# Interface Substitutions in a Minibinder Against a Nucleotidyltransferase Family Protein

The target is a nucleotidyltransferase family protein; the sequence shown may be one domain of it.

Target sequence: MSHVPPALFVALTELVPELHVHCAEPWCLIGSAGALLLGADVGVADVDVLVSRADADVLMTRWADRRDASHAPADGDRFRSHFARFRFPGLPVEVMGGLELDAGEGWQPVSPGKLVLVGLQGLAVPVPALDEQIRIFESFGRDKDRARAAALRKLRQPPSVLPIVSSS

Starting binder sequence, the first baseline: MEDFFFKKLFAEAKKYFKVRPEYTPSDGKDDGRTIFILEDDDDDDNYWENYRKVQEALRKIYKEERKKR

All structures and binding effects described here are computed predictions; none has been measured.

## Helix 1 and the paired strand

The first design carries E2D/K7R, both on the binder's helix 1. In the baseline, Glu2 rests against target Gly122, while Lys7 has no lasting contact with the target. The pair is predicted to be tolerated, with no real change in binding, and the baseline stays as it was. Asp2 now lies against target Gln121 and hydrogen-bonds to the backbone of Gly122; Arg7 still touches nothing steadily. Both substitutions preserve charge, which probably explains the small effect.

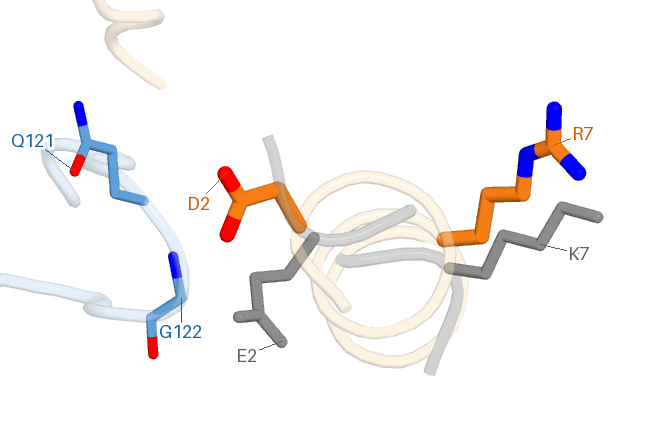
Close-up of E2D and K7R, with the old side chains gray, the new ones orange, and target residues Gln121 and Gly122 blue. In every panel, a dashed line is a polar contact in that particular model; the description keeps to bonds found in a majority of the models.

The next design combines L9W on helix 1 with T34F on strand 2. Binder Leu9 sits against target Leu117, and Thr34 pairs backbone to backbone with target Gly119. By the model, this design is about as likely to bind as the baseline, which is kept. Trp9 still covers Leu117, and Phe34 keeps the backbone pairing. That pairing does not depend on the side chain, a likely reason the strand accepts the change. A few contacts elsewhere disappear, including the hydrogen bond from binder Asp31 to target His3.

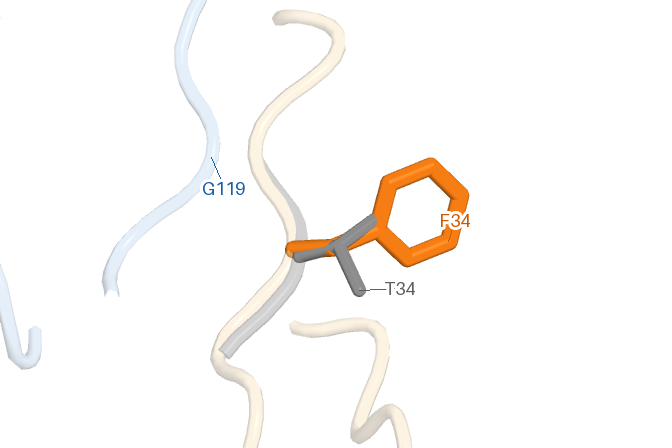
Close-up of T34F beside target residue Gly119.

R33P/L38Q changes two strand 2 residues. The side chain of Arg33 hydrogen-bonds to the backbone of target Ser2, Leu36 and Leu37, and also lies against Val4 and Val118. Binder Leu38 covers target Leu117. Computed binding goes down, and the baseline is unchanged. Pro33 touches only Val118, and Gln38 has no steady contact. Proline cannot replace arginine's side-chain hydrogen bonds, and glutamine is a polar substitute for a nonpolar leucine; either change could be responsible. Small gains by binder Phe6, Leu9 and Leu58 do not make up the difference.

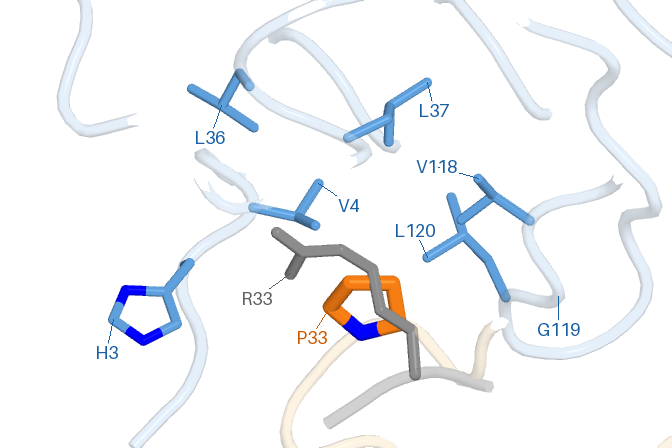
Close-up of R33P with target residues His3, Val4, Leu36, Leu37, Val118, Gly119 and Leu120.

L9I/Q55I joins helix 1 to helix 2. Binder Leu9 lies against target Leu117, and the side chain of Gln55 hydrogen-bonds to the backbone of target Cys23 and Glu25. The design is predicted to be tolerated, neither better nor worse than the baseline, and is not carried forward. Ile9 moves its contact to target Ala124, while Ile55 gives up the hydrogen bonds and rests on Glu25 and Pro26. The new nonpolar contact with proline may offset the lost polar ones.

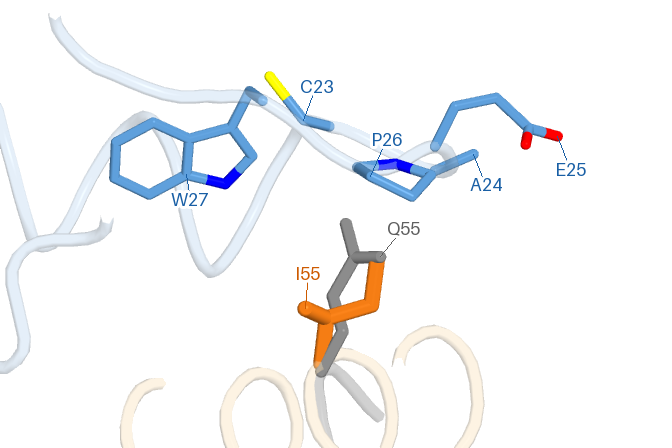
Close-up of Q55I with target residues Cys23, Ala24, Glu25, Pro26 and Trp27.

## Strand 1 and the two helices

T24L/Y62H pairs strand 1 with helix 2. Binder Thr24 touches target Met1. Tyr62 lies against target Pro17 and His20, and its side chain hydrogen-bonds to the backbone of Gly122 and Ala124. The double substitution is expected to enhance affinity, and it becomes the new baseline. Leu24 now covers target Leu38, a nonpolar match that may help. His62 keeps Pro17 and His20 but loses both hydrogen bonds. Since the changes arrive together, neither can be credited alone.

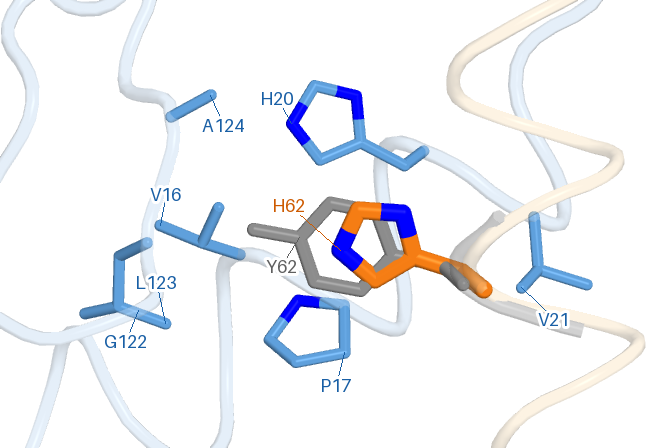
Close-up of Y62H with target residues Val16, Pro17, His20, Val21, Gly122, Leu123 and Ala124.

On this new baseline, D27N/R59E alters a loop residue and a helix 2 residue. The backbone of binder Asp27 hydrogen-bonds to target Ser2. Arg59 rests on target His20 and Val21, and its side chain hydrogen-bonds to the backbone of Cys23. Computed binding holds level, and the baseline stands. Asn27 only grazes Met1, and Glu59 only grazes His20 and Val21. Binder Lys29 and Asp31 pick up contacts with His3 and Val4, which may compensate in part, but the contacts do not fully explain how such a charge reversal is absorbed.

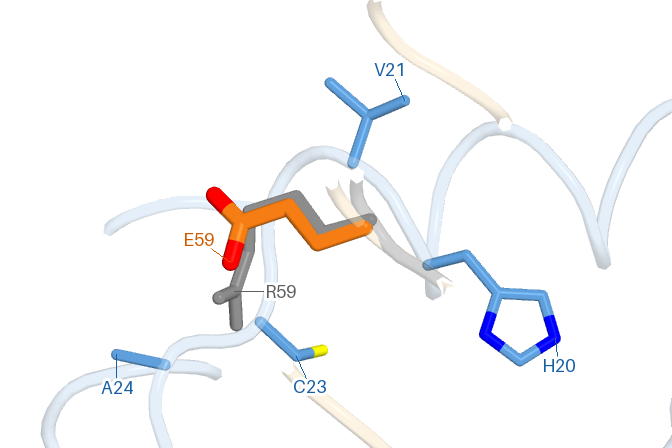
Close-up of R59E with target residues His20, Val21, Cys23 and Ala24.

F6L/H62Y returns position 62 to tyrosine while changing helix 1. Binder Phe6 lies against target Gly119, Gly122 and Leu123; His62 covers Pro17 and His20. The model expects no meaningful change, so the baseline is retained. Leu6 keeps only Gly119, whereas Tyr62 regains its hydrogen bonds to the backbone of Gly122 and Ala124. Leucine is smaller than phenylalanine but still nonpolar, which may soften the loss. The result also leaves open how much histidine at 62 contributes by itself.

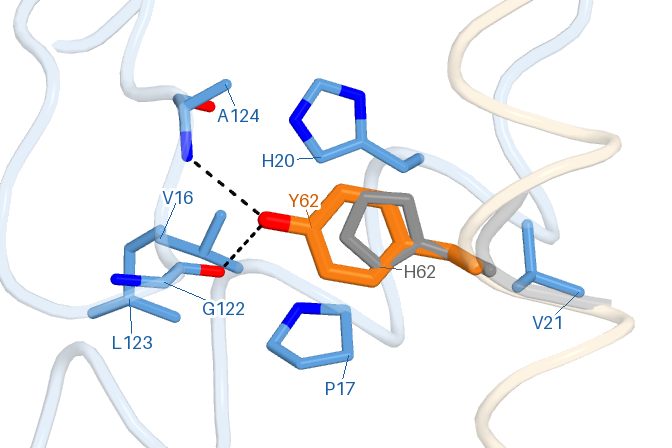
Close-up of H62Y with target residues Val16, Pro17, His20, Val21, Gly122, Leu123 and Ala124.

E2K/F5I stays on helix 1. In this baseline, binder Glu2 touches target Gln121, and Phe5 lies across Gly122, Leu123 and Ala124. The pair is predicted to be tolerated, with binding close to the baseline, which does not change. Lys2 settles against Gly122, while Ile5 makes only passing contact with that glycine. Isoleucine remains nonpolar, which may be enough here, although the contacts alone would suggest a larger cost.

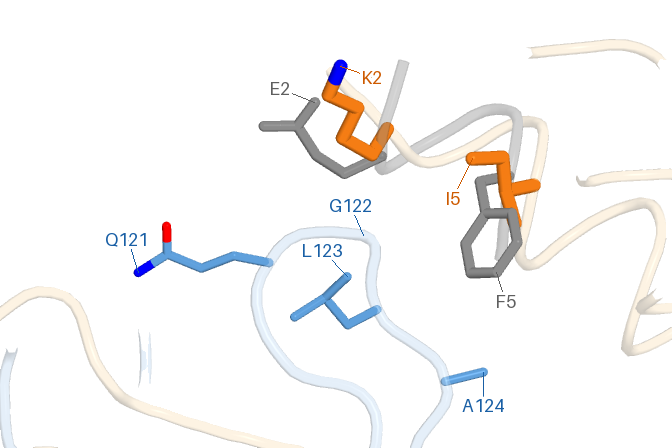
Close-up of F5I and E2K with target residues Gln121, Gly122, Leu123 and Ala124.

## Arg33 and Phe36 on strand 2

R33T/F36M changes two neighbors in the paired strand. The side chain of binder Arg33 hydrogen-bonds to the backbone of target Ser2, Leu36 and Leu37, and lies against Val4, Leu37 and Val118. Phe36 pairs with the backbone of target Leu117 and covers its side chain. Affinity is expected to stay about the same, and the baseline remains in place. Thr33 touches only His3, but Met36 keeps both the pairing and the contact with Leu117. Methionine's nonpolar side chain plausibly suits that leucine. The result also shows that, in the model, Arg33's hydrogen bonds can be lost without a clear penalty.

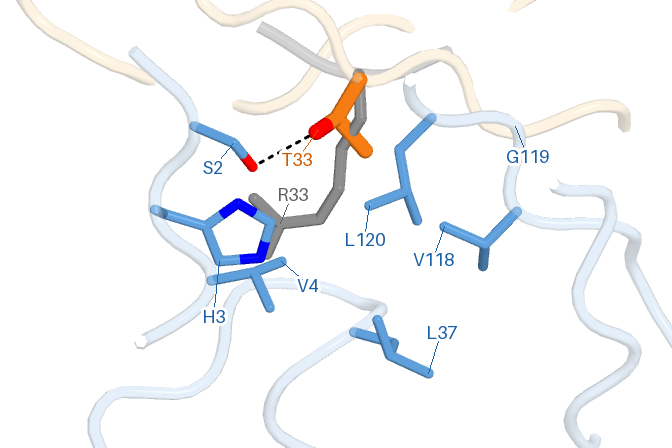
Close-up of R33T with target residues Ser2, His3, Val4, Leu37, Val118, Gly119 and Leu120.

F36I/L58Q combines strand 2 with helix 2. Binder Phe36 pairs with and covers target Leu117, and Leu58 rests on target His20. This design is less likely to bind, by the model, and is set aside in favor of the baseline. Yet Ile36 keeps both interactions with Leu117, and Gln58 still rests on His20. The listed contacts therefore do not explain the drop, and the pair does not reveal which substitution causes it.

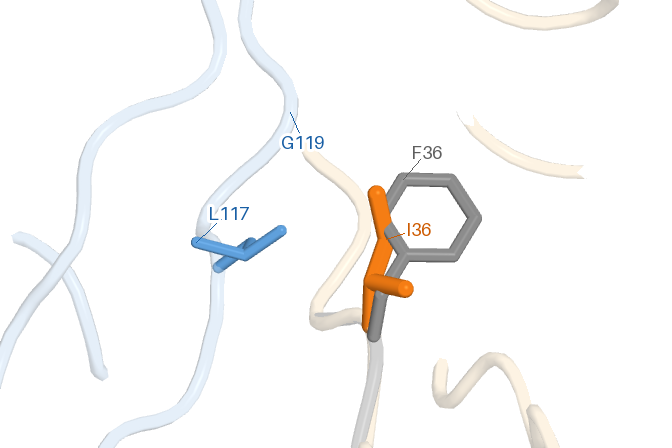
Close-up of F36I with target residues Leu117 and Gly119.

F6H/R33E touches helix 1 and strand 2 together. Binder Phe6 covers target Gly119, Gly122 and Leu123, while Arg33 makes its hydrogen bonds to the backbone of Ser2, Leu36 and Leu37. The combination is predicted to be damaging, and the baseline is kept. His6 has no steady contact; Glu33 retains one hydrogen bond, to Ser2. Histidine is more polar than phenylalanine, a poorer match for Leu123, but the charge reversal at 33 could matter as much. New contacts from binder Phe10 to Gly119 and Ala124 do not rescue the design.

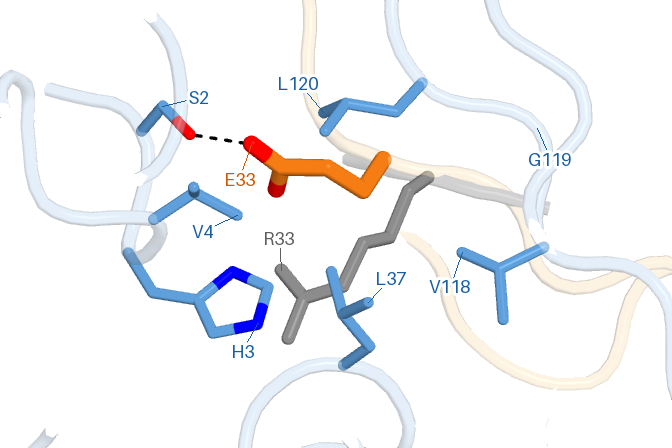
Close-up of R33E with target residues Ser2, His3, Val4, Leu37, Val118, Gly119 and Leu120.

## The aromatic stretch of helix 2

F5M/Y47E pairs helix 1 with the start of helix 2. Binder Phe5 lies on target Gly122, Leu123 and Ala124. Tyr47 rests against target Lys114, and its side chain hydrogen-bonds to the backbone of Leu115. Computed binding goes down sharply, and the baseline is unchanged. Met5 keeps Gly122 alone, and Glu47 merely skims Gly113 and Lys114. Glutamate's charge is opposite to that of Lys114, but this evidently does not make up for the lost contacts. Losing the aromatic ring at 47 is a plausible cause, though F5M may contribute.

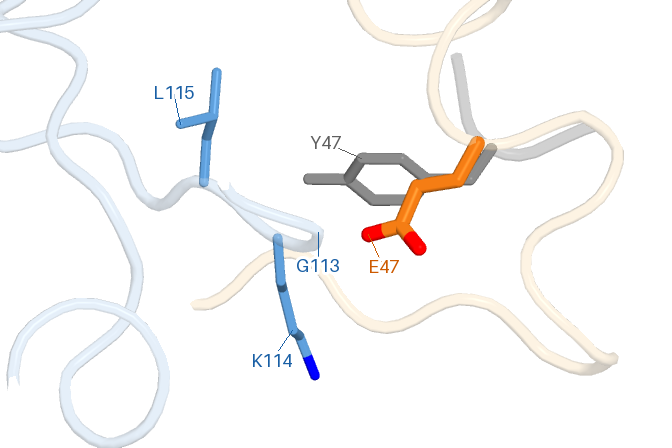
Close-up of Y47E with target residues Gly113, Lys114 and Leu115.

R33N/R59N shortens two arginines, one on strand 2 and one on helix 2. Binder Arg33 reaches the backbone of target Ser2, Leu36 and Leu37; Arg59 rests on His20 and Val21 and hydrogen-bonds to the backbone of Cys23. The pair is expected to reduce affinity, so the baseline carries on. Asn33 touches only Met1, while Asn59 hydrogen-bonds to the backbone of His20 and Val21. Asparagine is shorter and uncharged, which may limit its reach at 33, but the two effects cannot be separated.

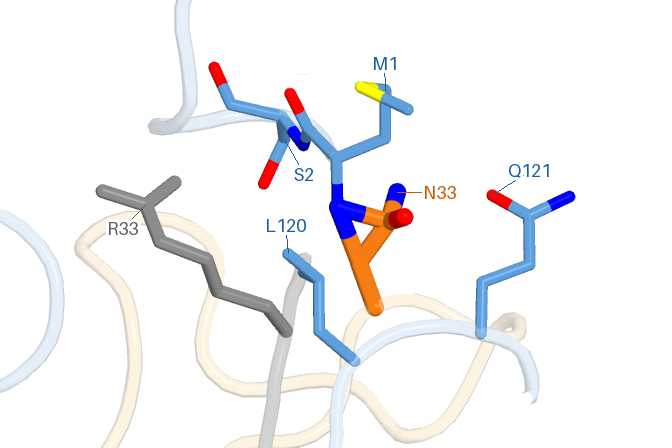
Close-up of R33N, with the old binder laid onto the new pose and target residues Met1, Ser2, Leu120 and Gln121 drawn.

L24Q/W48R changes strand 1 and helix 2. Binder Leu24 covers target Leu38, and Trp48 lies against target Pro26, Gly113 and Leu115. The model predicts a damaging result, and the baseline holds. Gln24 makes no steady contact, and Arg48 just brushes Ser111. Both changes put polar side chains where nonpolar surfaces had met, a likely reason for the loss. How much each contributes remains unknown.

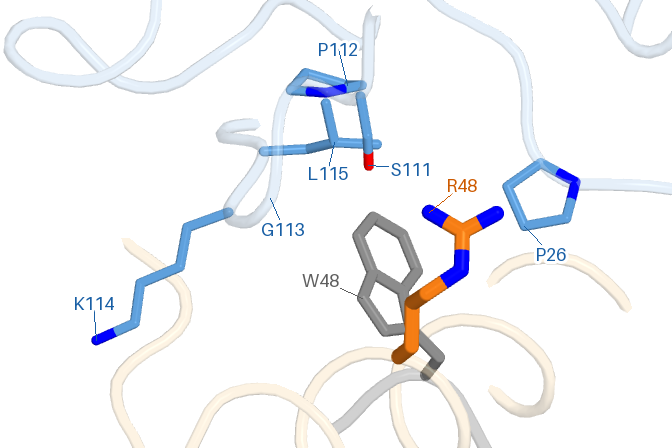
Close-up of W48R with target residues Pro26, Ser111, Pro112, Gly113, Lys114 and Leu115.

## Loop, strand 2 and helix 2 together

D30N/F36L pairs a loop residue with strand 2. Binder Asp30 only skims target His3, and Phe36 pairs with and covers Leu117. Computed binding barely moves, leaving the baseline as it is. Asn30 has no steady contact. Leu36 keeps the backbone pairing but no longer covers Leu117, and binder Phe6 loses its contacts with Gly119, Gly122 and Leu123. Leu36 is still nonpolar, which may help it fit, but the contacts lost around Phe6 would suggest a worse result than the one predicted.

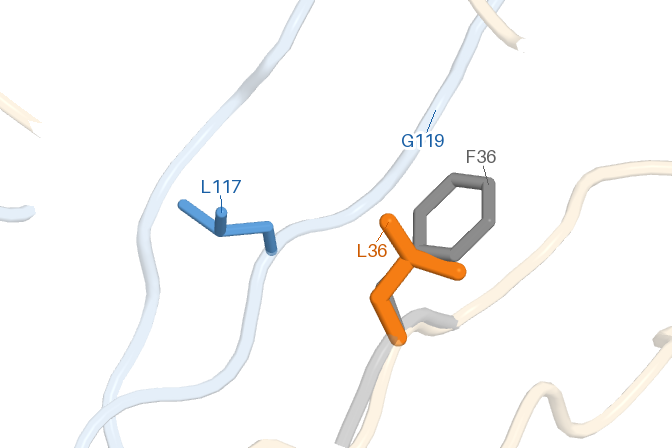
Close-up of F36L with target residues Leu117 and Gly119.

R33K/F36R places two basic residues on strand 2. Binder Arg33 hydrogen-bonds to the target backbone at Ser2, Leu36 and Leu37, and Phe36 pairs with and covers Leu117. This design is predicted to be highly damaging, and the baseline is retained. Lys33 has the same charge as arginine but makes no steady contact. Arg36 pairs with the backbone of Gly119 instead of Leu117. A charged side chain is a poor replacement for phenylalanine beside a leucine, which probably contributes.

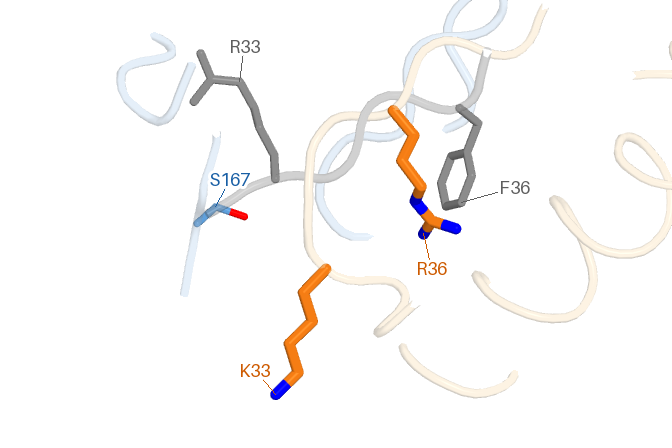
Close-up of R33K and F36R, with the old binder laid onto the new pose and target residue Ser167 drawn.

S26G/Y47W changes a loop residue and the first aromatic residue of this helix 2 contact surface. Binder Ser26 only brushes target Ser2. Tyr47 rests on Lys114, and its side chain hydrogen-bonds to the backbone of Leu115. Computed binding goes up, and this design replaces the baseline. Gly26 has no steady contact. Trp47 gives up the hydrogen bond but lies against both Lys114 and Leu115. Its larger aromatic surface is the likelier source of the gain, although S26G is not tested separately.

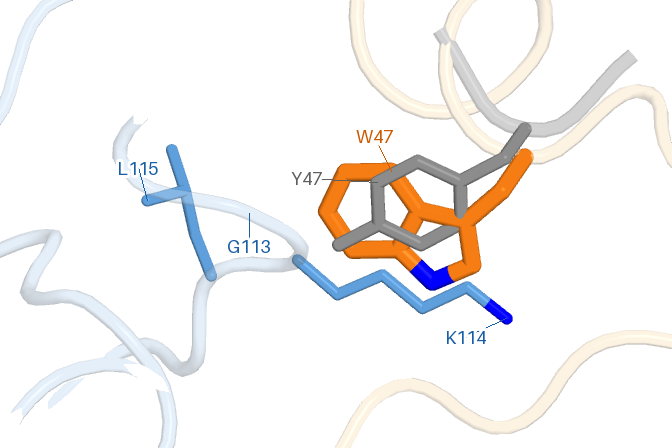
Close-up of Y47W with target residues Gly113, Lys114 and Leu115.

L58H/R66K works farther along helix 2 from this updated baseline. Binder Leu58 rests on target His20; Arg66 forms a salt bridge with target Glu18 and also lies against Val21. The pair is predicted to be tolerated, with little change, and the baseline is not replaced. His58 only skims His20 and Leu117. Lys66 loses Val21 but preserves the salt bridge, as expected from its matching positive charge, and this may keep the cost low.

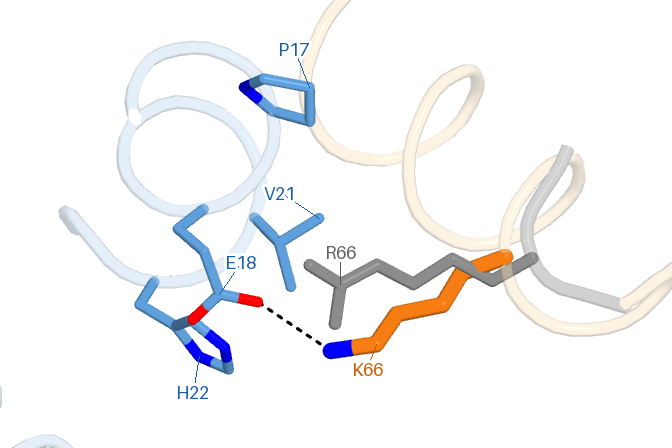
Close-up of R66K with target residues Pro17, Glu18, Val21 and His22.

## The best design and what the target favors

The best design carries T24L/S26G/Y47W/Y62H and is predicted to bind better than the starting design.

Final binder sequence: MEDFFFKKLFAEAKKYFKVRPEYLPGDGKDDGRTIFILEDDDDDDNWWENYRKVQEALRKIHKEERKKR

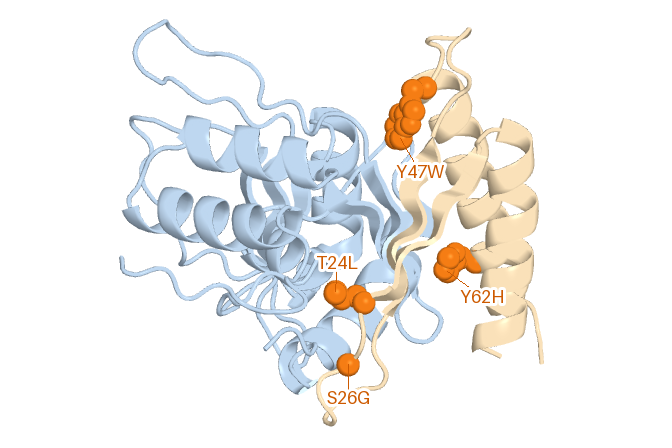
The whole final complex, with the target pale blue, the binder pale orange, and side chains that differ from the start shown as orange spheres.

The predictions favor a binder that joins strand 2 to the target's Leu117–Gly119 edge and lays helix 2 along the surface around Pro17–Pro26 and Lys114–Leu115.

On helix 2, an aromatic residue at 47 is favored, with tryptophan in the best design and glutamate in a strongly disfavored one. Tryptophan at 48 appears useful against Pro26 and Leu115; arginine there is best avoided, although it was tested only alongside L24Q. At 66, a positive charge suits target Glu18, and either arginine or lysine is acceptable.

On strand 2, position 36 calls for a nonpolar side chain. Phenylalanine, methionine and leucine all fit, isoleucine is uncertain, and arginine is a poor prospect. Arginine at 33 makes many contacts, but threonine is tolerated, so those contacts are not strictly required. Proline, glutamate, asparagine and lysine all appear in weaker designs at 33, each with a second change that may share the blame.

On helix 1, position 6 seems to prefer nonpolar residues: leucine is tolerated, while histidine appears in a weaker pair. Position 5 accepts isoleucine, and the poor result with methionine is clouded by Y47E. Position 9 tolerates tryptophan or isoleucine.

Leucine at 24 offers a nonpolar partner for target Leu38, but its benefit is not separated from that of histidine at 62, where tyrosine also remains workable. Overall, the predictions favor keeping nonpolar and aromatic contacts at the center, placing positive charge near Glu18, and avoiding charged replacements at 36, 47 and 48.